Side-chain swaps in a minibinder against the DsbD N-terminal domain protein

The target was the thiol:disulfide interchange protein DsbD N-terminal domain-containing protein.

Target sequence: MKKSWLLFAALLVTLGAMAQVKDPVKWTFAAKKKADKVYEVTVTAVMAKPWHIYSQTTPDGGPIPTKLTFKSNPLVTMDGKAKEVGTLKVDHDQNFGVDVKYYYESVVFVQTVKLKGNVKTNIAGNVEYMACDDSQCLPPTTKSFDIKLQ

Starting minibinder sequence: DYYKNMAVARFLRRVFPGMSEEDAYRYARFLRRYYRANGGAPEEKIRNFIRYVFRGQMSDDDISELIRLLEELQ

Computed backbone of the complex, before any changes:
């Protein structure tokens, strides 16, 4: 009797697990000083196979592009838009019905930041992203960061 | 936009009672953005996309109601 109940519980948990997918994307946030008053802020995504996220420049009408939003900081200037370092894929997505630009495995978003003076400060913000695989999409979500510029 | 996103989110939570308020709202924002871009496409394409997003767990009747709601809130 106890074994039979455990088999039913395991089956129910298995069915529930198919309906509940944990976020397959791991984020790492860092900064590296490149020159006097110049930092590179890196926002790194590592995706479990077969999950992928989308370029900041993926065409409109499809999945949510990855978007970096930096909290206003009067001590710094954002130098251009974040660059993408990774193996970009460009395909026509049959599920979205549009062309998409995306990354498997990993991608680094690199934002150059310039200090306005000799000060210690931080770069805070968030990254919005959407993870999809061949059979579903997870809800678009955000991950917050607060990166010390040392 | 908040009220329109909330209307879609409440619908999604009716269809999926286990969905959190946060996830429902995030799906709602995405679906409204999607529909603004794609509402002119053949309806079967839109239906197939919604089936894909929700892993085929939304019934055809609920998909029809969602499309009606998204159109109404444009």
């Amino acid at each position: 009797m106890k074994k039979s109940w455990l088999l039913f519980a395991a089956l129910l948990v298995t069915l529930g697990a198919m309906a509940q997918v944990k976020d397959p994307v791991k984020w790492t946030f860092a900064a590296k000083k490149k020159a006097d008053k110049v930092y590179e802020v890196t926002v790194t995504a590592v995706m479990a196979k077969p999950w992928h996220i989308y370029s900041q420049t993926t065409p409109d009408g499809g999945p949510i592009p990855t978007k970096l939003t930096f909290k206003s900081n009067p001590l710094v200037t954002m130098d251009g838009k974040a660059k993408e370092v990774g193996t970009l894929k460009v395909d026509h997505d049959q599920n979205f019905g549009v062309d998409v630009k995306y990354y498997y495995e990993s991608v680094v978003f690199v934002q150059t930041v310039k200090l306005k003076g000799n000060v210690k400060t931080n770069i805070a913000g968030n990254v919005e992203y959407m993870a999809c695989d061949d059979s579903q999409c997870l809800p678009p979500t955000t991950k917050s960061f607060d990166i010390k510029l040392q | 936009d908040y009220y329109k996103n909330m209307a879609v989110a409440r619908f999604l939570r009716r269809v999926f009672p286990g969905m959190s308020e946060e996830d429902a709202y995030r799906y709602a924002r995405f679906l409204r953005r999607y529909y603004r871009a794609n509402g002119g496409a053949p309806e079967e394409k839109i239906r197939n996309f919604i089936r894909y997003v929700f892993r085929g767990q939304m019934s055809d009747d609920d998909i029809s109601e969602l499309i009606r709601l998204l159109e109404e809130l444009q």

All structures and outcomes described here were predicted by computation, and none was verified by measurement.

The first trial made the swap Tyr52→His in the binder's third helix. The tyrosine had rested against target Asn95 and the loop from Asp134 to Cys137, hydrogen bonding to the backbone of Asp133 and Gln136. Once the swap was made, the predicted interaction was severely undermined. Histidine hydrogen bonded to target Asn95 and still touched Asp134 and Ser135, but lost the backbone bonds and the packing on Gln136 and Cys137. Its smaller ring probably could not span the loop. The starting design remained the parent sequence, meaning the best design so far, on which each swap was made.

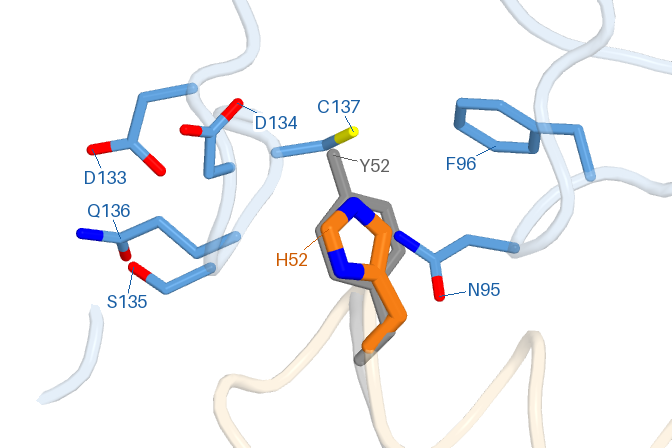
Tyr52→His, with the old side chain in gray, the new one in orange, and target Asn95, Phe96 and Asp133 to Cys137 in blue. Throughout, dashed lines are the polar contacts of just the one model drawn; the discussion ignores those that don't recur across predictions.

Binding was next evaluated for Arg55→Asn, in a binder loop where arginine had leaned on target Gln136. The swap helped predicted binding and was carried forward. Asparagine touched the same glutamine, so the contacts did not explain the gain. Shedding a long, charged side chain may have mattered more than anything asparagine added.

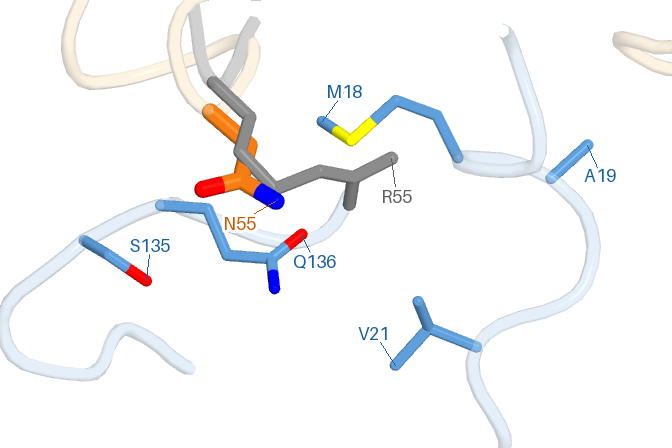
Arg55→Asn beside target Met18, Ser135 and Gln136.

The third trial, Phe30→Ile, replaced a ring in the binder's second helix that had sat on a hydrophobic patch of target Ile64, Phe96, Met130 and Pro140. Against the parent sequence, the variant was predicted to be far worse. Isoleucine kept most of these partners but lost Phe96. New contacts elsewhere, including hydrogen bonds from binder Arg33 and Tyr34 to the target backbone, did not compensate. A short side chain branched close to the backbone probably fitted this broad patch poorly.

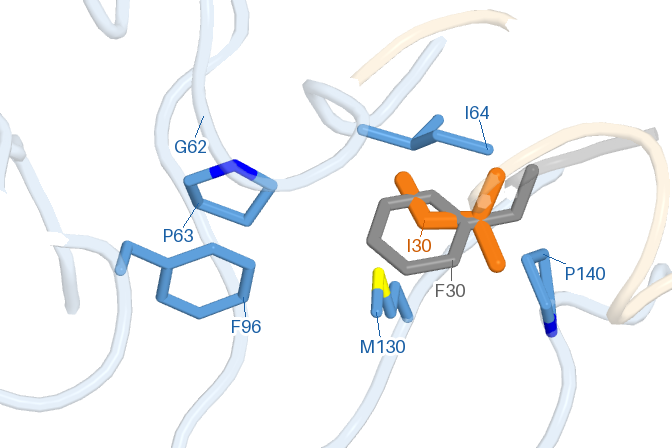
Phe30→Ile among target Ile64, Phe96, Met130 and Pro140.

Gly18→Tyr altered a binder loop residue that had only grazed target Ala19. Given this swap, predicted binding stayed level. The tyrosine lay against target Leu15, a contact that apparently added little, and the parent sequence kept its glycine.

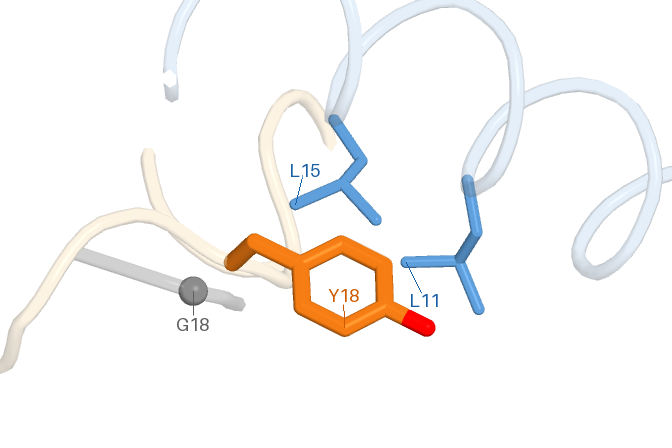
Gly18→Tyr near target Leu11 and Leu15.

In the fifth trial, Tyr27→Lys changed a residue of the binder's second helix that had hydrogen bonded to the backbone of target Cys137 and packed against Leu138 and Pro139. With lysine in place, the modelled interaction was greatly weakened. The binder could not be placed reliably on the target, so no new contacts could be assigned. A flexible, charged chain was plausibly a poor substitute for a ring on this largely nonpolar stretch.

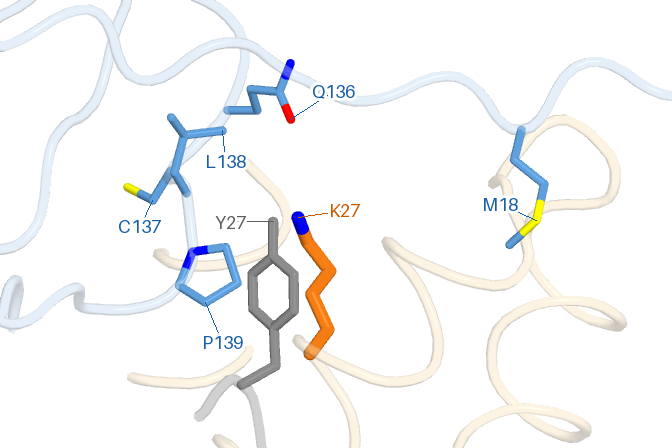
Tyr27→Lys with target Met18 and Gln136 to Pro139.

The next evaluation concerned Phe49→Ile, in the binder's third helix, where the ring had met target Phe96. The swap neither helped nor hurt predicted binding and was not retained. Isoleucine still reached Phe96, as binder Tyr52 now did too. Binder Val53 gained packing on target Cys137, and binder Arg33 a salt bridge to target Glu128. Position 49 did not appear to need an aromatic ring.

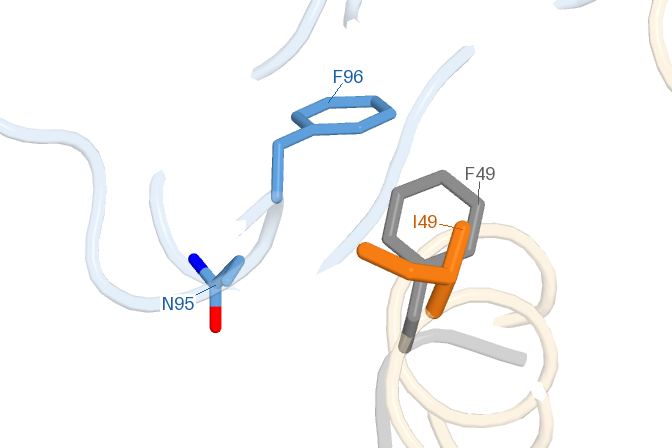
Phe49→Ile beside target Asn95 and Phe96.

Lys45→Ala shortened a side chain in the same binder helix that had made only glancing contact with target Phe96 and Gly97. The computed result was far worse than for the parent sequence. Alanine had no persistent contact with the target. The loss of so light a touch did not readily explain so large a fall, although the lysine's reach or charge may have contributed.

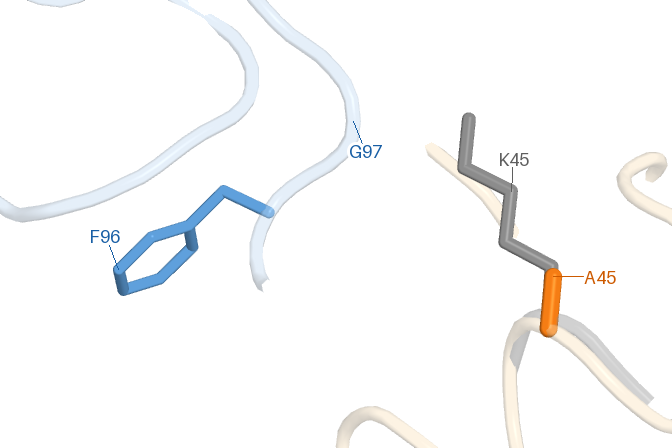
Lys45→Ala near target Phe96 and Gly97.

The eighth trial, Phe54→Trp, enlarged a ring in the binder's third helix that had rested on target Met18. Predicted binding dropped. Tryptophan only brushed target Ser135 and Gln136, and the binder sat differently. Binder Tyr52 gained contacts with target Tyr54 and Phe96, and binder Asn55 bonded to the backbone of target Asp134. However, binder Arg26 left target Pro140 and Thr141, and the salt bridge between binder Arg29 and target Glu128 broke. The bulkier ring probably could not be accommodated in the original arrangement.

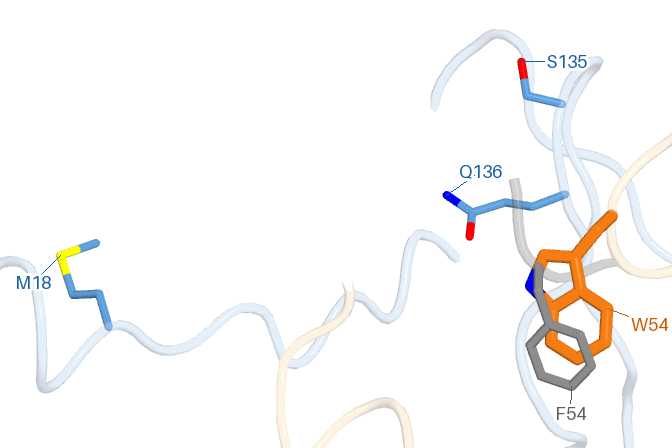
Phe54→Trp with target Met18, Ser135 and Gln136.

Arg26→Ala trimmed a residue of the binder's second helix that had touched target Pro140 and Thr141 and hydrogen bonded to the threonine. Once this swap was made, the predicted interaction was strengthened, and Ala26 joined Asn55 in the parent sequence. Alanine kept only the contact with Pro140. A methyl group may have been enough against the proline ring, while the arginine's hydrogen bond may not have repaid the cost of ordering a long, charged chain and partly removing it from water.

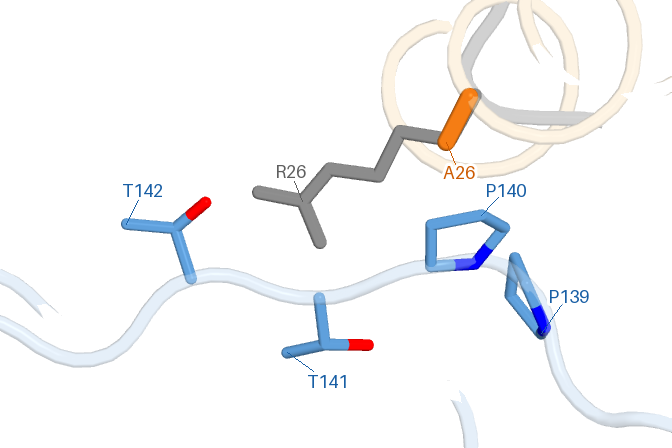
Arg26→Ala beside target Pro139 to Thr142.

Binding was then evaluated for Tyr27→Trp, at the binder tyrosine that had bonded to the backbone of target Cys137 and covered Leu138 and Pro139. The swap made no clear difference to the prediction, and tyrosine stayed. Tryptophan lacked the hydrogen bond but spread over target Met130, Cys137, Leu138 and Pro139. Binder Val53 gained packing on target Cys137, while binder Phe49 lost touch with target Asn95. Wider aromatic contact seemed to make up for the missing bond.

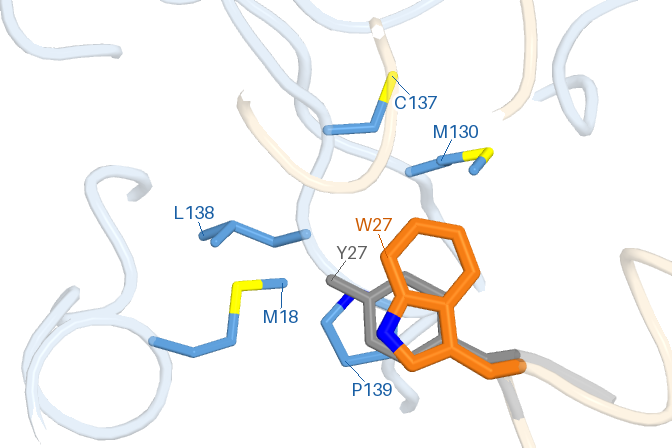
Tyr27→Trp among target Met130, Cys137, Leu138 and Pro139.

The eleventh trial, Asn55→Gly, removed the binder loop side chain that had lain against target Gln136. The variant was computed to be about equivalent to the parent sequence, which kept asparagine. Glycine merely skimmed target Ser135 and Gln136. This supported the inference that the earlier gain at position 55 came mainly from removing arginine.

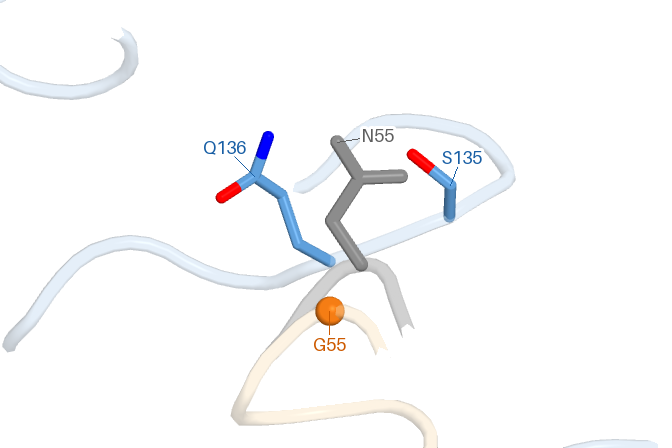
Asn55→Gly beside target Ser135 and Gln136.

Ala7→Arg lay in the binder's first helix, where alanine had made no lasting contact with the target. Given this swap, modelled binding held steady, and the parent sequence was unchanged. Arginine found no regular partner either, presumably because the position lay outside the interface.

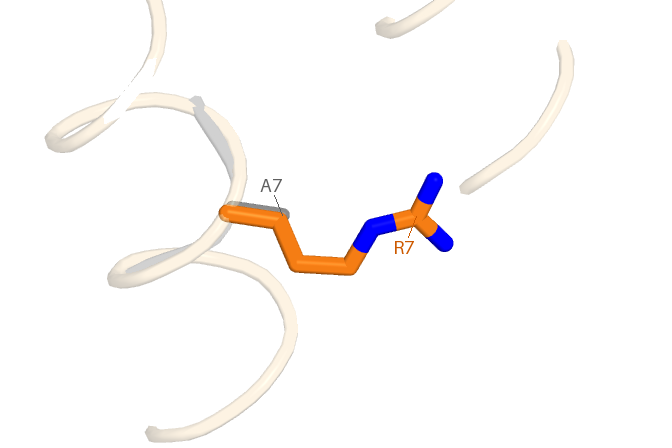
Ala7→Arg, with no target residue near enough to be shown.

Asp61→Glu lengthened an acidic residue in the binder's fourth helix that had no stable partner on the target. After the swap, the predicted interaction was preserved as in the parent sequence, and aspartate was retained. Glutamate carried the same charge and likewise did not engage the target, which probably accounted for the result.

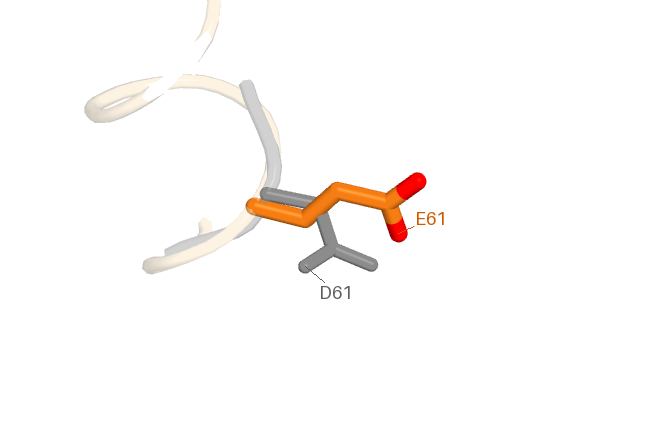
Asp61→Glu, with no target residue within drawing distance.

The fourteenth trial evaluated Tyr27→Leu, again replacing the binder ring that had lain on target Leu138 and Pro139 and bonded to the Cys137 backbone. The swap badly hurt predicted binding. Leucine touched only Pro139. Taken with the lysine and tryptophan variants, this suggested that hydrophobicity alone was insufficient and that a large aromatic surface was needed along this target loop.

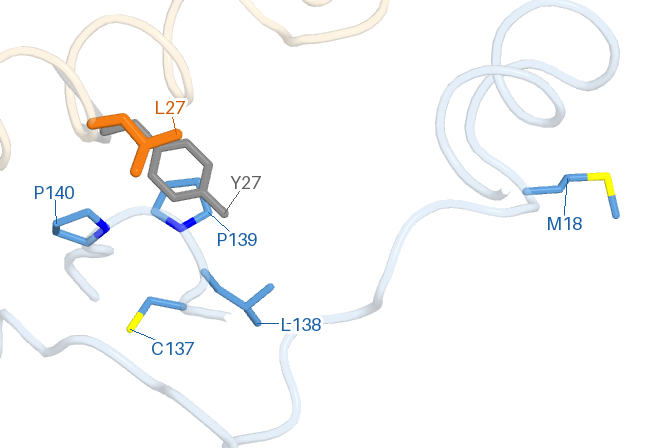
Tyr27→Leu with target Met18 and Cys137 to Pro140.

Phe49→Met replaced the binder ring that, in the current parent sequence, had touched target Asn95 and Phe96. Against that reference, the variant was predicted to be better, and Met49 was carried forward. Methionine stayed on Phe96, while binder Tyr34 gained packing on target Gly61 and Gly62 and a hydrogen bond to the Phe96 backbone. A flexible, unbranched chain may have let the surrounding surfaces settle together in a way that neither phenylalanine nor isoleucine allowed.

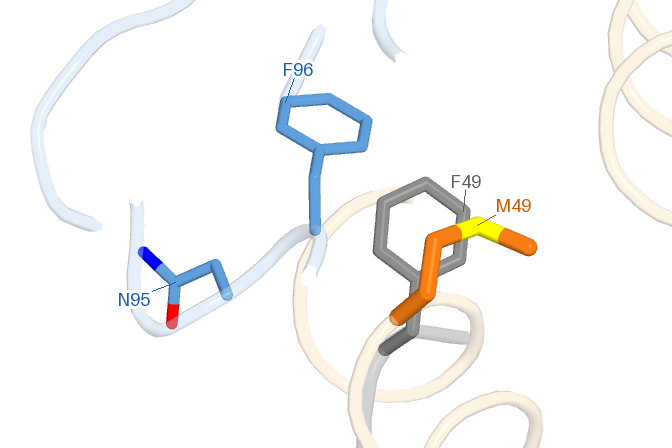
Phe49→Met beside target Asn95 and Phe96.

Phe30→Met changed the binder residue then seated on target Ile64, Phe96 and Met130. With this swap, expected binding stayed level, and phenylalanine was kept. Methionine touched target Ile64, Met130 and Pro140, just as isoleucine had, so the loss of Phe96 could not by itself explain isoleucine's poor showing. Shape was the likelier difference, since methionine is longer, more adaptable and more readily housed in a helix.

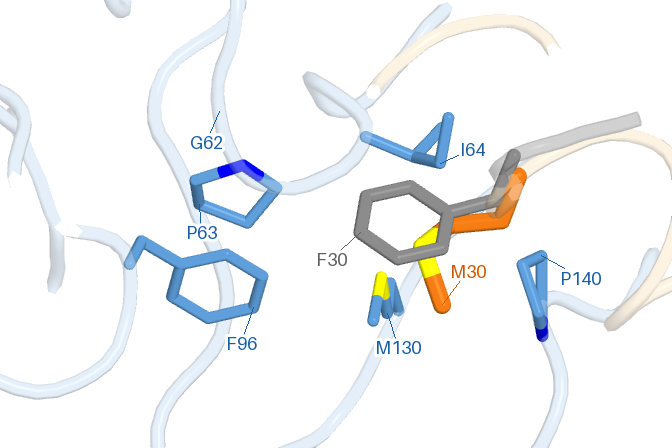
Phe30→Met among target Ile64, Phe96, Met130 and Pro140.

The seventeenth trial made Asp23→Glu in the binder's second helix, where aspartate had touched target Pro139. Once it was made, the computed interaction was essentially preserved, and the swap was not adopted. Glutamate met the same proline, and its extra length apparently brought nothing useful within reach.

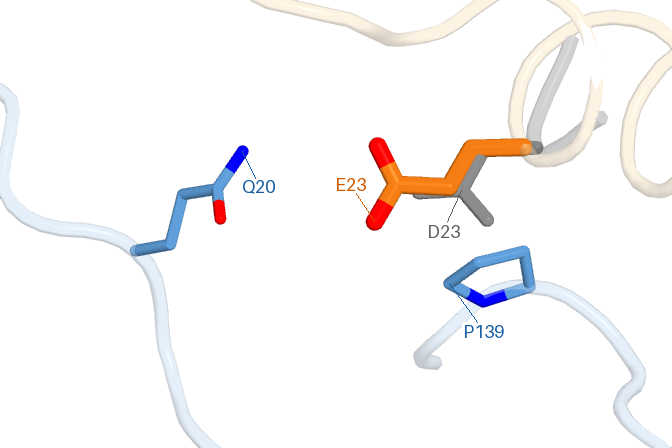
Asp23→Glu near target Gln20 and Pro139.

Binding was also evaluated for Tyr34→Leu, in the same binder helix. The tyrosine had packed against target Gly61, Gly62 and Phe96 and hydrogen bonded to the Phe96 backbone. The swap neither improved nor impaired predicted binding, and tyrosine remained. Leucine kept the packing on Gly62 and Phe96 without the hydrogen bond, and binder Lys45 lost a bond it had been making to the backbone of target Gly97. Nonpolar contact seemed sufficient at position 34, which cautioned against crediting the gain from Met49 to the tyrosine's hydrogen bond.

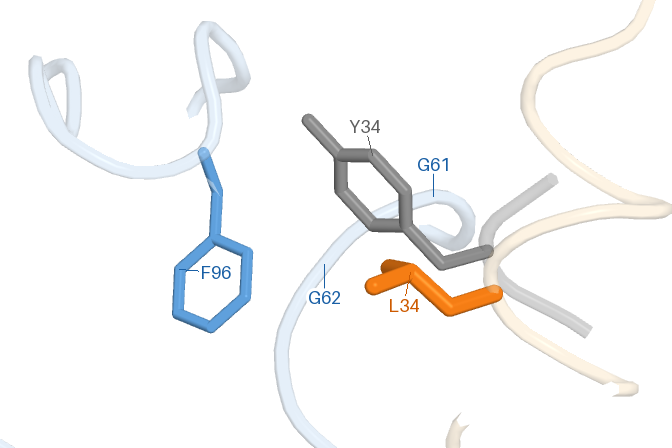
Tyr34→Leu beside target Gly61, Gly62 and Phe96.

The best design of the series combined Arg55→Asn, Arg26→Ala and Phe49→Met. It was predicted to bind far better than the starting design, and its interface was modelled with confidence.

Final minibinder sequence: DYYKNMAVARFLRRVFPGMSEEDAYAYARFLRRYYRANGGAPEEKIRNMIRYVFNGQMSDDDISELIRLLEELQ

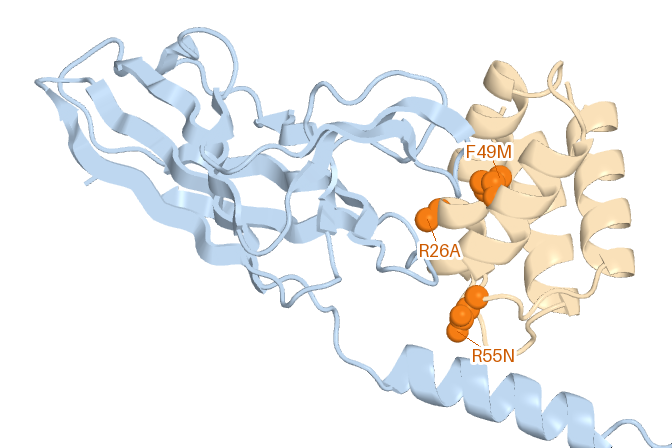
The whole final complex, with the target in pale blue, the binder in pale orange, and the changed side chains Ala26, Met49 and Asn55 as orange spheres.

The predictions favored a binder whose second and third helices covered the target loop from Asp133 to Pro140 and the hydrophobic patch of Ile64, Phe96 and Met130. Along the loop, they called for large aromatic side chains, with tyrosine at binder position 52 and tyrosine or tryptophan at 27. On the patch, they favored phenylalanine or methionine at binder position 30 and methionine at 49, with lysine retained at 45 near target Gly97. The best design also paired the backbones of binder Val53 and target Cys137 and bridged binder Arg29 to target Glu128, although neither binder position was varied.

At binder positions 26 and 55, the predictions preferred smaller, uncharged residues to arginine, namely alanine at 26 and asparagine or glycine at 55. Positions 7, 18, 23, 34 and 61 tolerated the swaps tried. The choices predicted to weaken binding, and so to be avoided, were histidine at 52, lysine or leucine at 27, isoleucine at 30, alanine at 45, and tryptophan in place of phenylalanine at 54.